The binder covered a surface made of two helical stretches of its target, the chromosome partitioning protein ParB from Alphaproteobacteria. A row of glutamates ran beside a hydrophobic patch of leucine and methionine, with a short loop at the edge.

Target sequence: MRIIDVPLNKIYVPTGKRKTLEPDKVETLAEDILENGLQVPIYVRLGKDRYVLVDGLHRVEAMKMLGEDMIEAKVVQAQKH

Starting minibinder, 80 residues: MKLTDEYVRDISYMLMLERIFDRLLRRHGLGMRLRTARRFARAVRRYDRRFRANPRIPQEVKDRLARLLRRVRAFARLIA

Structure prediction before any mutation:
Amino acid sequence: MRIIDVPLNKIYVPTGKRKTLEPDKVETLAEDILENGLQVPIYVRLGKDRYVLVDGLHRVEAMKMLGEDMIEAKVVQAQKH
Amino acid sequence: MKLTDEYVRDISYMLMLERIFDRLLRRHGLGMRLRTARRFARAVRRYDRRFRANPRIPQEVKDRLARLLRRVRAFARLIA
């Protein structure tokens, strides 16, 4: 899997995943990102005109909190048809 | 109909940024890395621009954010 920079405004978060958001975890991650940068890419898959989040909800939200425009992601290929 | 949730989230994130800055100052003091202070200033500046553009944000909150931005920029200059 290759790592690319993905625009945060092109990442769709499935409704079920959004329910697992923990604000305190977002704050802790944002602080760590300020000091150390983002160290673990998120996982996304390709959608029609956007990316769909597979893993990394709190990292996505922390980067948004910091006002970033892009995030490093690994693109997971769609399963076989 | 759920645009009010985005407004509340933005204010919550601004409060989190204030808490983060206070913790970083306590942890590092004048030893804070310039890169960390600059990243923080950039984040606060983006929120300042966003809040200025949003008439639903109370002026008191906008003023609080502007003061935070001045603090962070002054601190970054101090340790530069």

The binder's first helix faced target E27, E31 and E35 and reached across to M65. Its second helix lay over target L34, L66 and the loop residues G67 and E68. All structures and outcomes here were computed rather than measured, with each mutation's effect inferred from how a model rated the predicted interface. Each mutant was compared with the parent, the best design up to that point.

## Mutant 1: positions 23 and 43

The first mutant combined R to A at position 23 with A to L at position 43. R23 had formed salt bridges with target E27 and E31, and A43 had rested against target L66. The pair was predicted to weaken binding greatly. A23 made no lasting contact, while L43 still met L66. Lost charge pairing was a likely cause, though crowding by the leucine could have contributed.

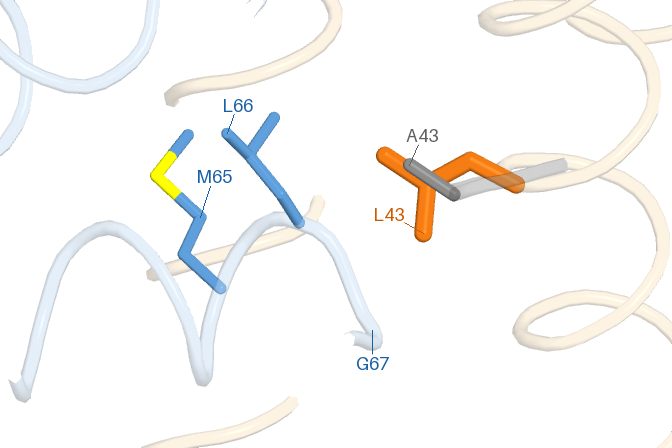
A to L at position 43 near target M65, L66 and G67, with the old side chain gray, the new one orange and target residues blue. In every panel, a dashed line is a polar contact in that particular model; the discussion ignores those that don't recur across predictions.

## Mutant 2: position 16

M to A at position 16 trimmed a side chain that had touched target P23, E27 and M65. This was predicted to strengthen binding, and the mutant became the parent. A16 still reached E27 and M65, while binder Y13 and Y47 gained contacts with target K64. Removing methionine may have let these neighbours settle differently.

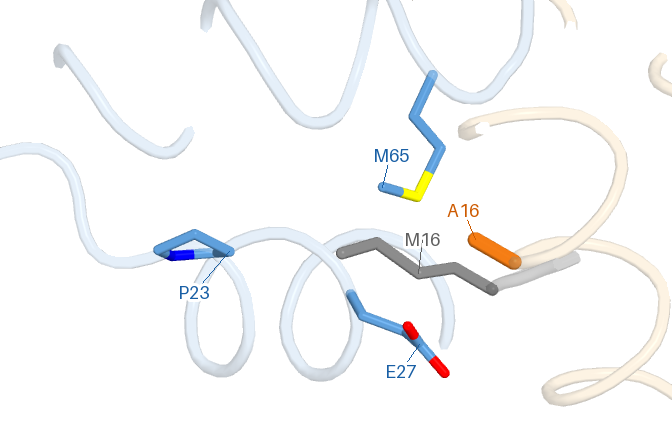
M to A at position 16, with target P23, E27 and M65.

## Mutant 3: position 27

Binder R27 had paired with target E31 and E35. With R to N at position 27, predicted binding stayed about the same, and the parent was kept. The asparagine only grazed E31, suggesting that these salt bridges added little, as often happens when water competes for the charges.

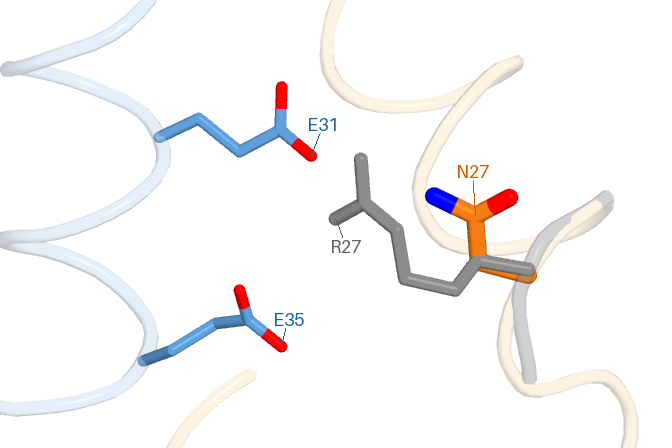
R to N at position 27, with target E31 and E35.

## Mutant 4: position 16

A to K at position 16 put a long, charged side chain where alanine had touched target E27 and M65. Little change in binding was predicted, so alanine stayed. Lysine met the same residues, which argued against small size alone explaining alanine's advantage over methionine.

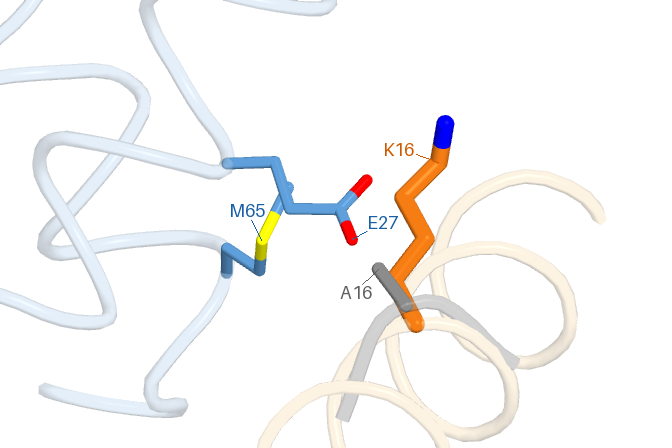
A to K at position 16, beside target E27 and M65.

## Mutant 5: position 40

F to L at position 40 replaced a ring that had lain against target L34. The mutation was predicted to strengthen binding and was carried forward. L40 kept that contact, and binder T36 also settled against L34. The smaller hydrophobic side chain may have allowed a closer fit.

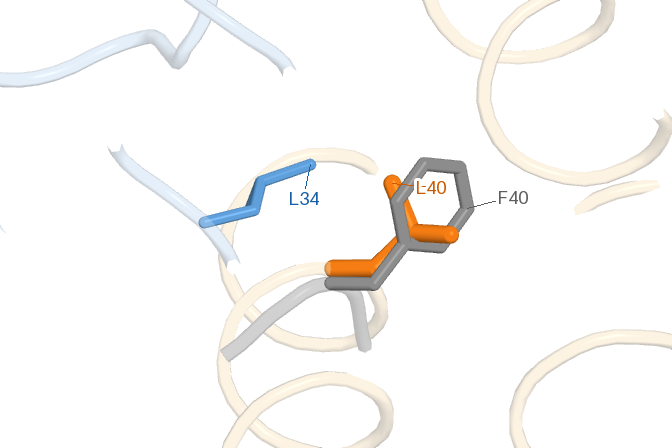
F to L at position 40, against target L34.

## Mutant 6: position 17

L to Y at position 17 enlarged a residue that had only brushed target M65 and L66. It was predicted to weaken binding. Y17 packed against M65 and hydrogen-bonded to its backbone, but binder Y13 lost packing with target E61 and K64. The new ring probably gained its contacts at its neighbour's expense.

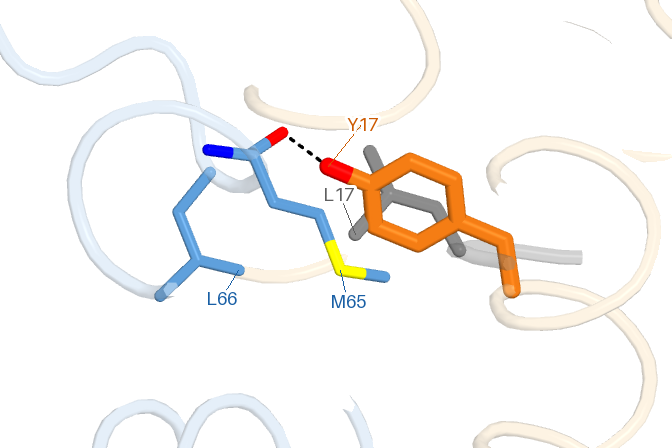
L to Y at position 17, with target M65 and L66.

## Mutant 7: positions 36 and 47

T to E at position 36 came with Y to F at position 47. T36 had touched target L34 and E35, while Y47 had hydrogen-bonded to the backbone of target K64 and M65 and lain against M65 and G67. Predicted binding was essentially unchanged, and neither mutation was kept. Binder E36 sat near the like charge of target E35, and F47 touched only M65. New contacts from binder L17 and R46 may have offset these costs.

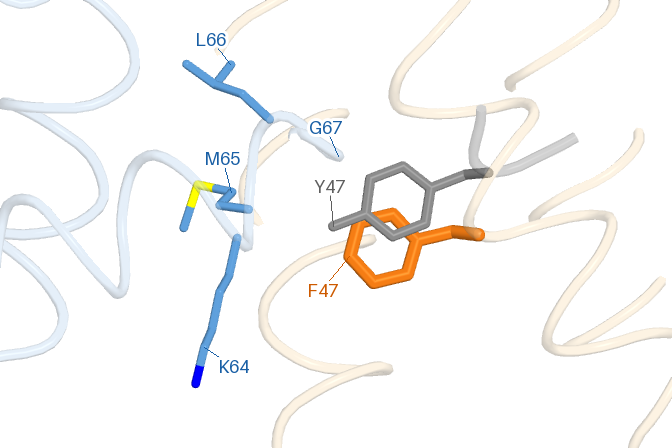
Y to F at position 47, with target K64, M65, L66 and G67.

## Mutant 8: positions 24 and 40

L to N at position 24 and L to K at position 40 made two hydrophobic sites polar. L24 had lain along target E31 and E35, and L40 against target L34. Together they were predicted to weaken binding sharply. N24 hydrogen-bonded to E31 but left E35, which also lost its salt bridge to binder R27. K40 still met L34. Putting a charge on that hydrophobic patch was plausibly costly, though either mutation could have been responsible.

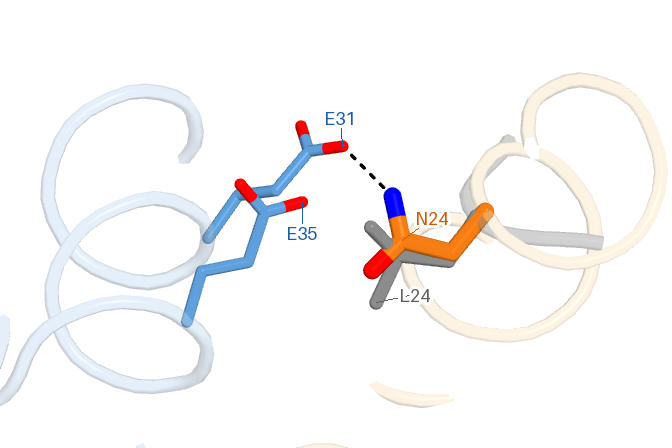
L to N at position 24, with target E31 and E35.

## Mutant 9: position 35

R to L at position 35 removed an arginine that had only skimmed target E35. Binding was predicted to hold steady, and the parent remained. Leucine found no stable partner, consistent with a position at the fringe of the interface.

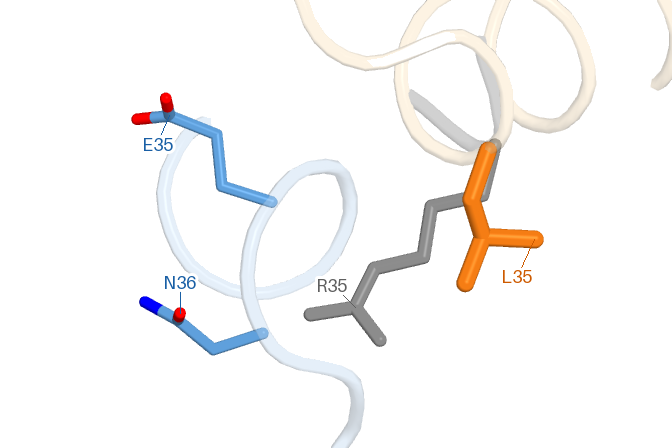
R to L at position 35, near target E35 and N36.

## Mutant 10: positions 20 and 39

I to H at position 20 was paired with R to I at position 39. I20 had packed against target E27 and E31, while R39 had touched target L34 and hydrogen-bonded to its backbone. The combination was predicted to weaken binding severely. The mutant could not be placed reliably on the target, so its contacts offered no explanation.

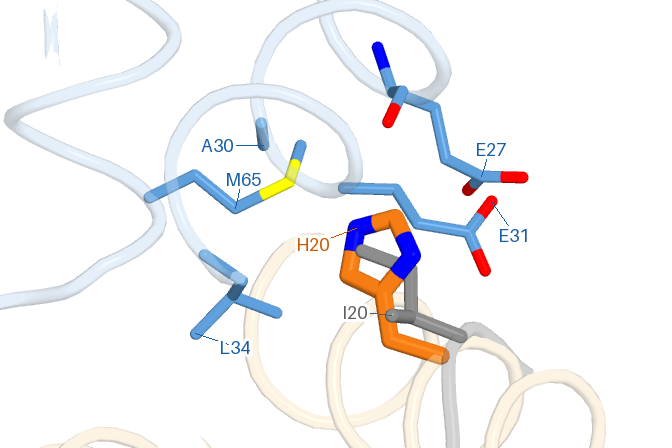
I to H at position 20, with target E27, A30, E31, L34 and M65.

## Mutant 11: positions 46 and 47

This mutant carried R to F at position 46 and Y to W at position 47. R46 had touched target G67, paired with E68 and hydrogen-bonded to the L66 backbone. Y47 had contacted target K64, M65 and G67. The two were predicted to strengthen binding, and both entered the parent. F46 lay on G67, W47 hydrogen-bonded to the M65 backbone, and binder R42 took over the E68 salt bridge. Glycine leaves backbone exposed, which may suit a flat ring, but neither mutation could be credited separately.

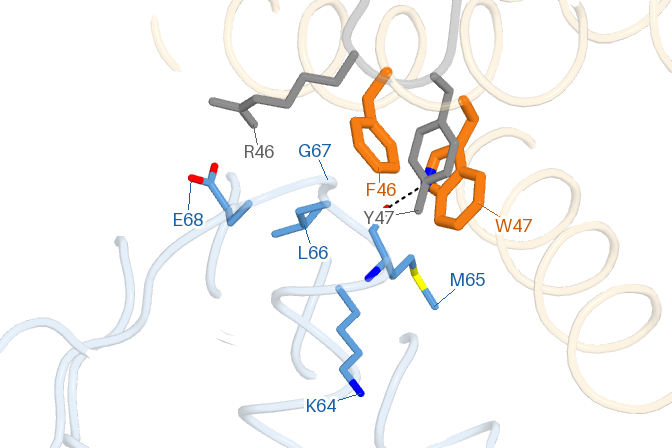
R to F at position 46 and Y to W at position 47, with target K64 through E68.

## Mutant 12: positions 13 and 46

Y to F at position 13 accompanied F to H at position 46. Y13 had hydrogen-bonded to target E61 and touched K64 and M65, while F46 had covered target G67. No appreciable shift in binding was predicted, and the parent stood. Both new rings kept the packing, suggesting that the lost hydrogen bond was dispensable.

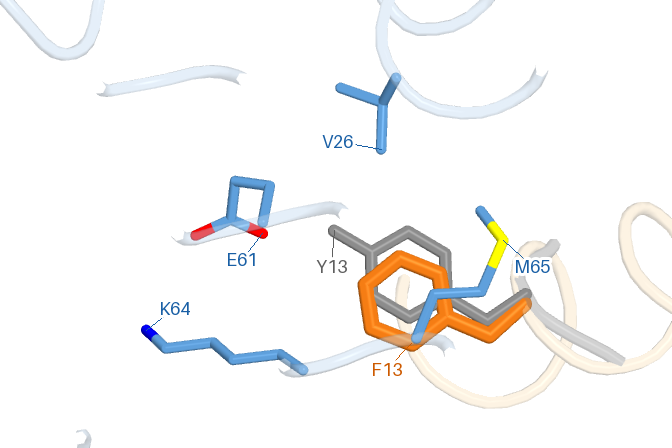
Y to F at position 13, with target V26, E61, K64 and M65.

## Mutant 13: positions 13 and 47

Y to F at position 13 and W to F at position 47 removed the groups that had hydrogen-bonded to target E61 and the M65 backbone. Predicted binding was comparable to the parent's, so neither was retained. F13 lay against target K64 and M65, and F47 against M65. Ring packing apparently sufficed.

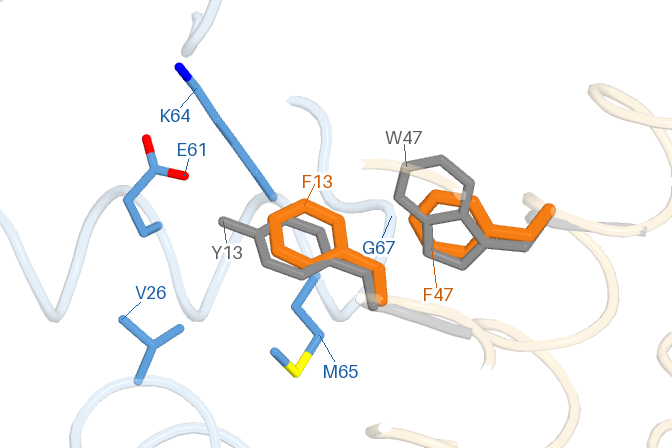
Y to F at position 13 and W to F at position 47, near target E61, K64, M65 and G67.

## Mutant 14: position 20

I to W at position 20 added bulk where isoleucine had sat against target E27 and E31. This was predicted to weaken binding by a wide margin. W20 additionally reached target A30, L34 and M65, but binder A16 and L17 lost M65, and Y13 lost target K64. The large ring probably acted as a wedge, lifting part of the first helix away.

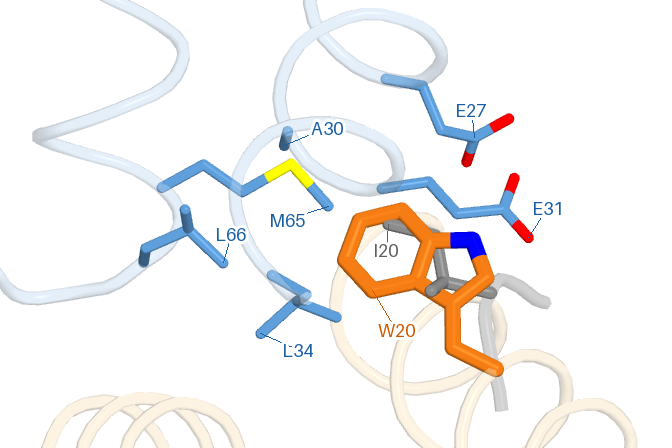
I to W at position 20, among target E27, A30, E31, L34, M65 and L66.

## Mutant 15: position 42

R to A at position 42 removed the salt bridge to target E68. The predicted effect on binding was negligible, and arginine stayed. A42 had no persistent contact, so this charge pair at the rim seemed to contribute little.

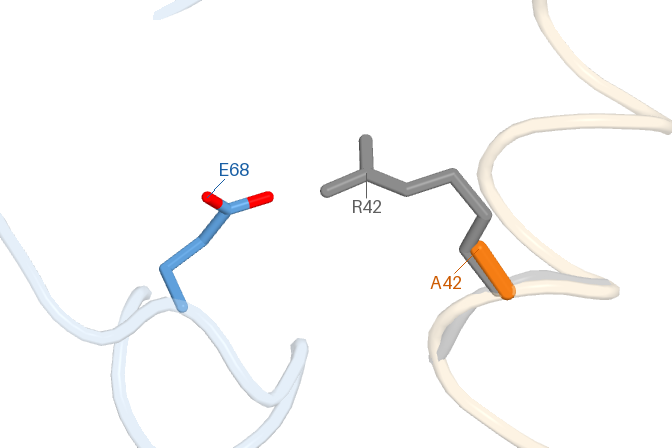
R to A at position 42, with target E68.

## Mutant 16: position 31

G to R at position 31 altered a binder loop residue with no regular target contact. Modelled binding remained level, leaving the parent in place. Arginine found no partner either, and was probably too distant to benefit from the target's glutamates.

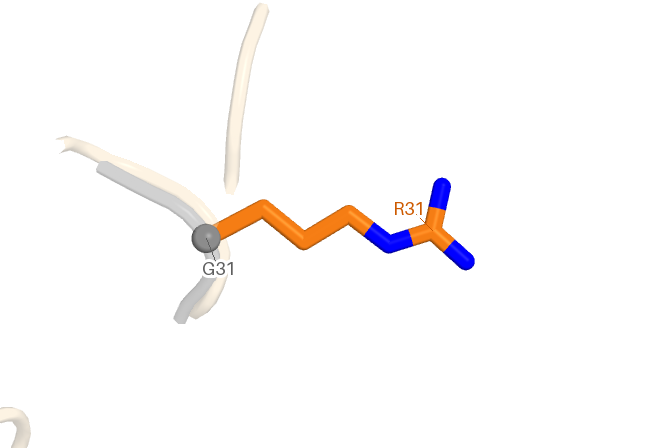
G to R at position 31, with no target residue near enough to show.

## Mutant 17: position 46

F to Y at position 46 added a hydroxyl to the ring covering target G67. It was predicted neither to strengthen nor to weaken binding appreciably, and was not kept. Y46 made the same contact, suggesting that the ring face was what counted.

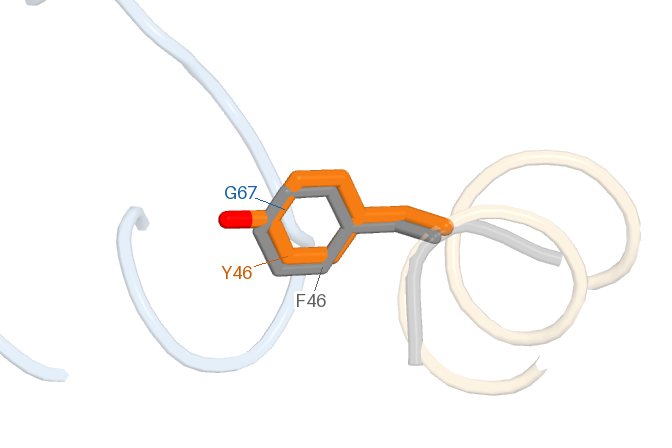
F to Y at position 46, over target G67.

## Mutant 18: positions 13 and 20

Y to D at position 13 was combined with I to W at position 20. Y13 had contacted target E61, K64 and M65, and I20 target E27 and E31. These mutations were predicted to weaken binding greatly. D13 kept only M65. W20 spread onto the hydrophobic patch, while binder A16 and L17 lost target M65 and binder R23 lost its bridge to E27. Tryptophan alone had already been very costly, so the aspartate's share was unclear.

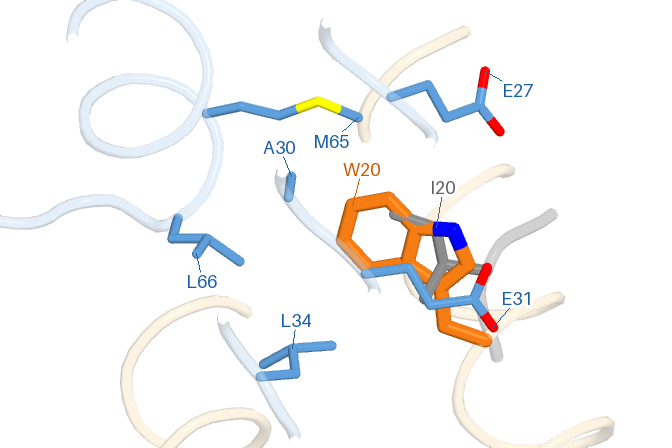
I to W at position 20, with target E27, A30, E31, L34, M65 and L66.

## Mutant 19: positions 16 and 47

A to L at position 16 came with W to Y at position 47. A16 had touched target E27 and M65, and W47 had hydrogen-bonded to the M65 backbone. The pair was predicted to weaken binding. Both new residues preserved those contacts, while binder Y13 shifted its packing from target K64 to E61. These small differences did not clearly explain the result.

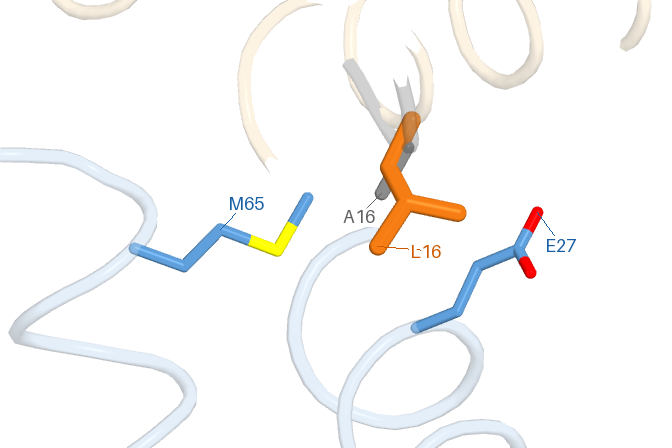
A to L at position 16, with target E27 and M65.

## The final design

Mutant 11 was the best overall. It carried M to A at position 16, F to L at position 40, R to F at position 46 and Y to W at position 47, which together were predicted to strengthen binding greatly over the start.

Final sequence: MKLTDEYVRDISYMLALERIFDRLLRRHGLGMRLRTARRLARAVRFWDRRFRANPRIPQEVKDRLARLLRRVRAFARLIA

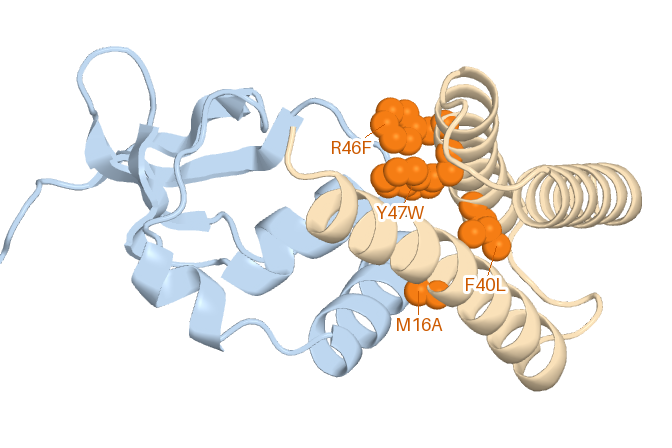
The final complex, with the target pale blue, the binder pale orange and side chains that differ from the start as orange spheres.

## What the predictions favored

At the centre, the predictions favored moderately sized hydrophobic side chains: binder L40 against target L34, and binder I20 and L24 along the target's glutamates. Binder R19, R23 and R27 supplied complementary charge. R27, like R42 on the second helix, could be replaced singly at little cost, whereas R23 and R39 were removed only in double mutants that fared far worse, making both prudent to keep.

Around target K64, M65 and G67, the predictions favored rings at binder positions 13, 46 and 47, with some freedom in ring type and little apparent need for their hydrogen bonds. Alanine or lysine suited position 16 better than methionine.

The clearest things to avoid were tryptophan at position 20 and tyrosine at position 17, which gained contacts while their neighbours lost them. Double mutants also cautioned, less directly, against polar residues at positions 20, 24 and 40 and added bulk at position 43.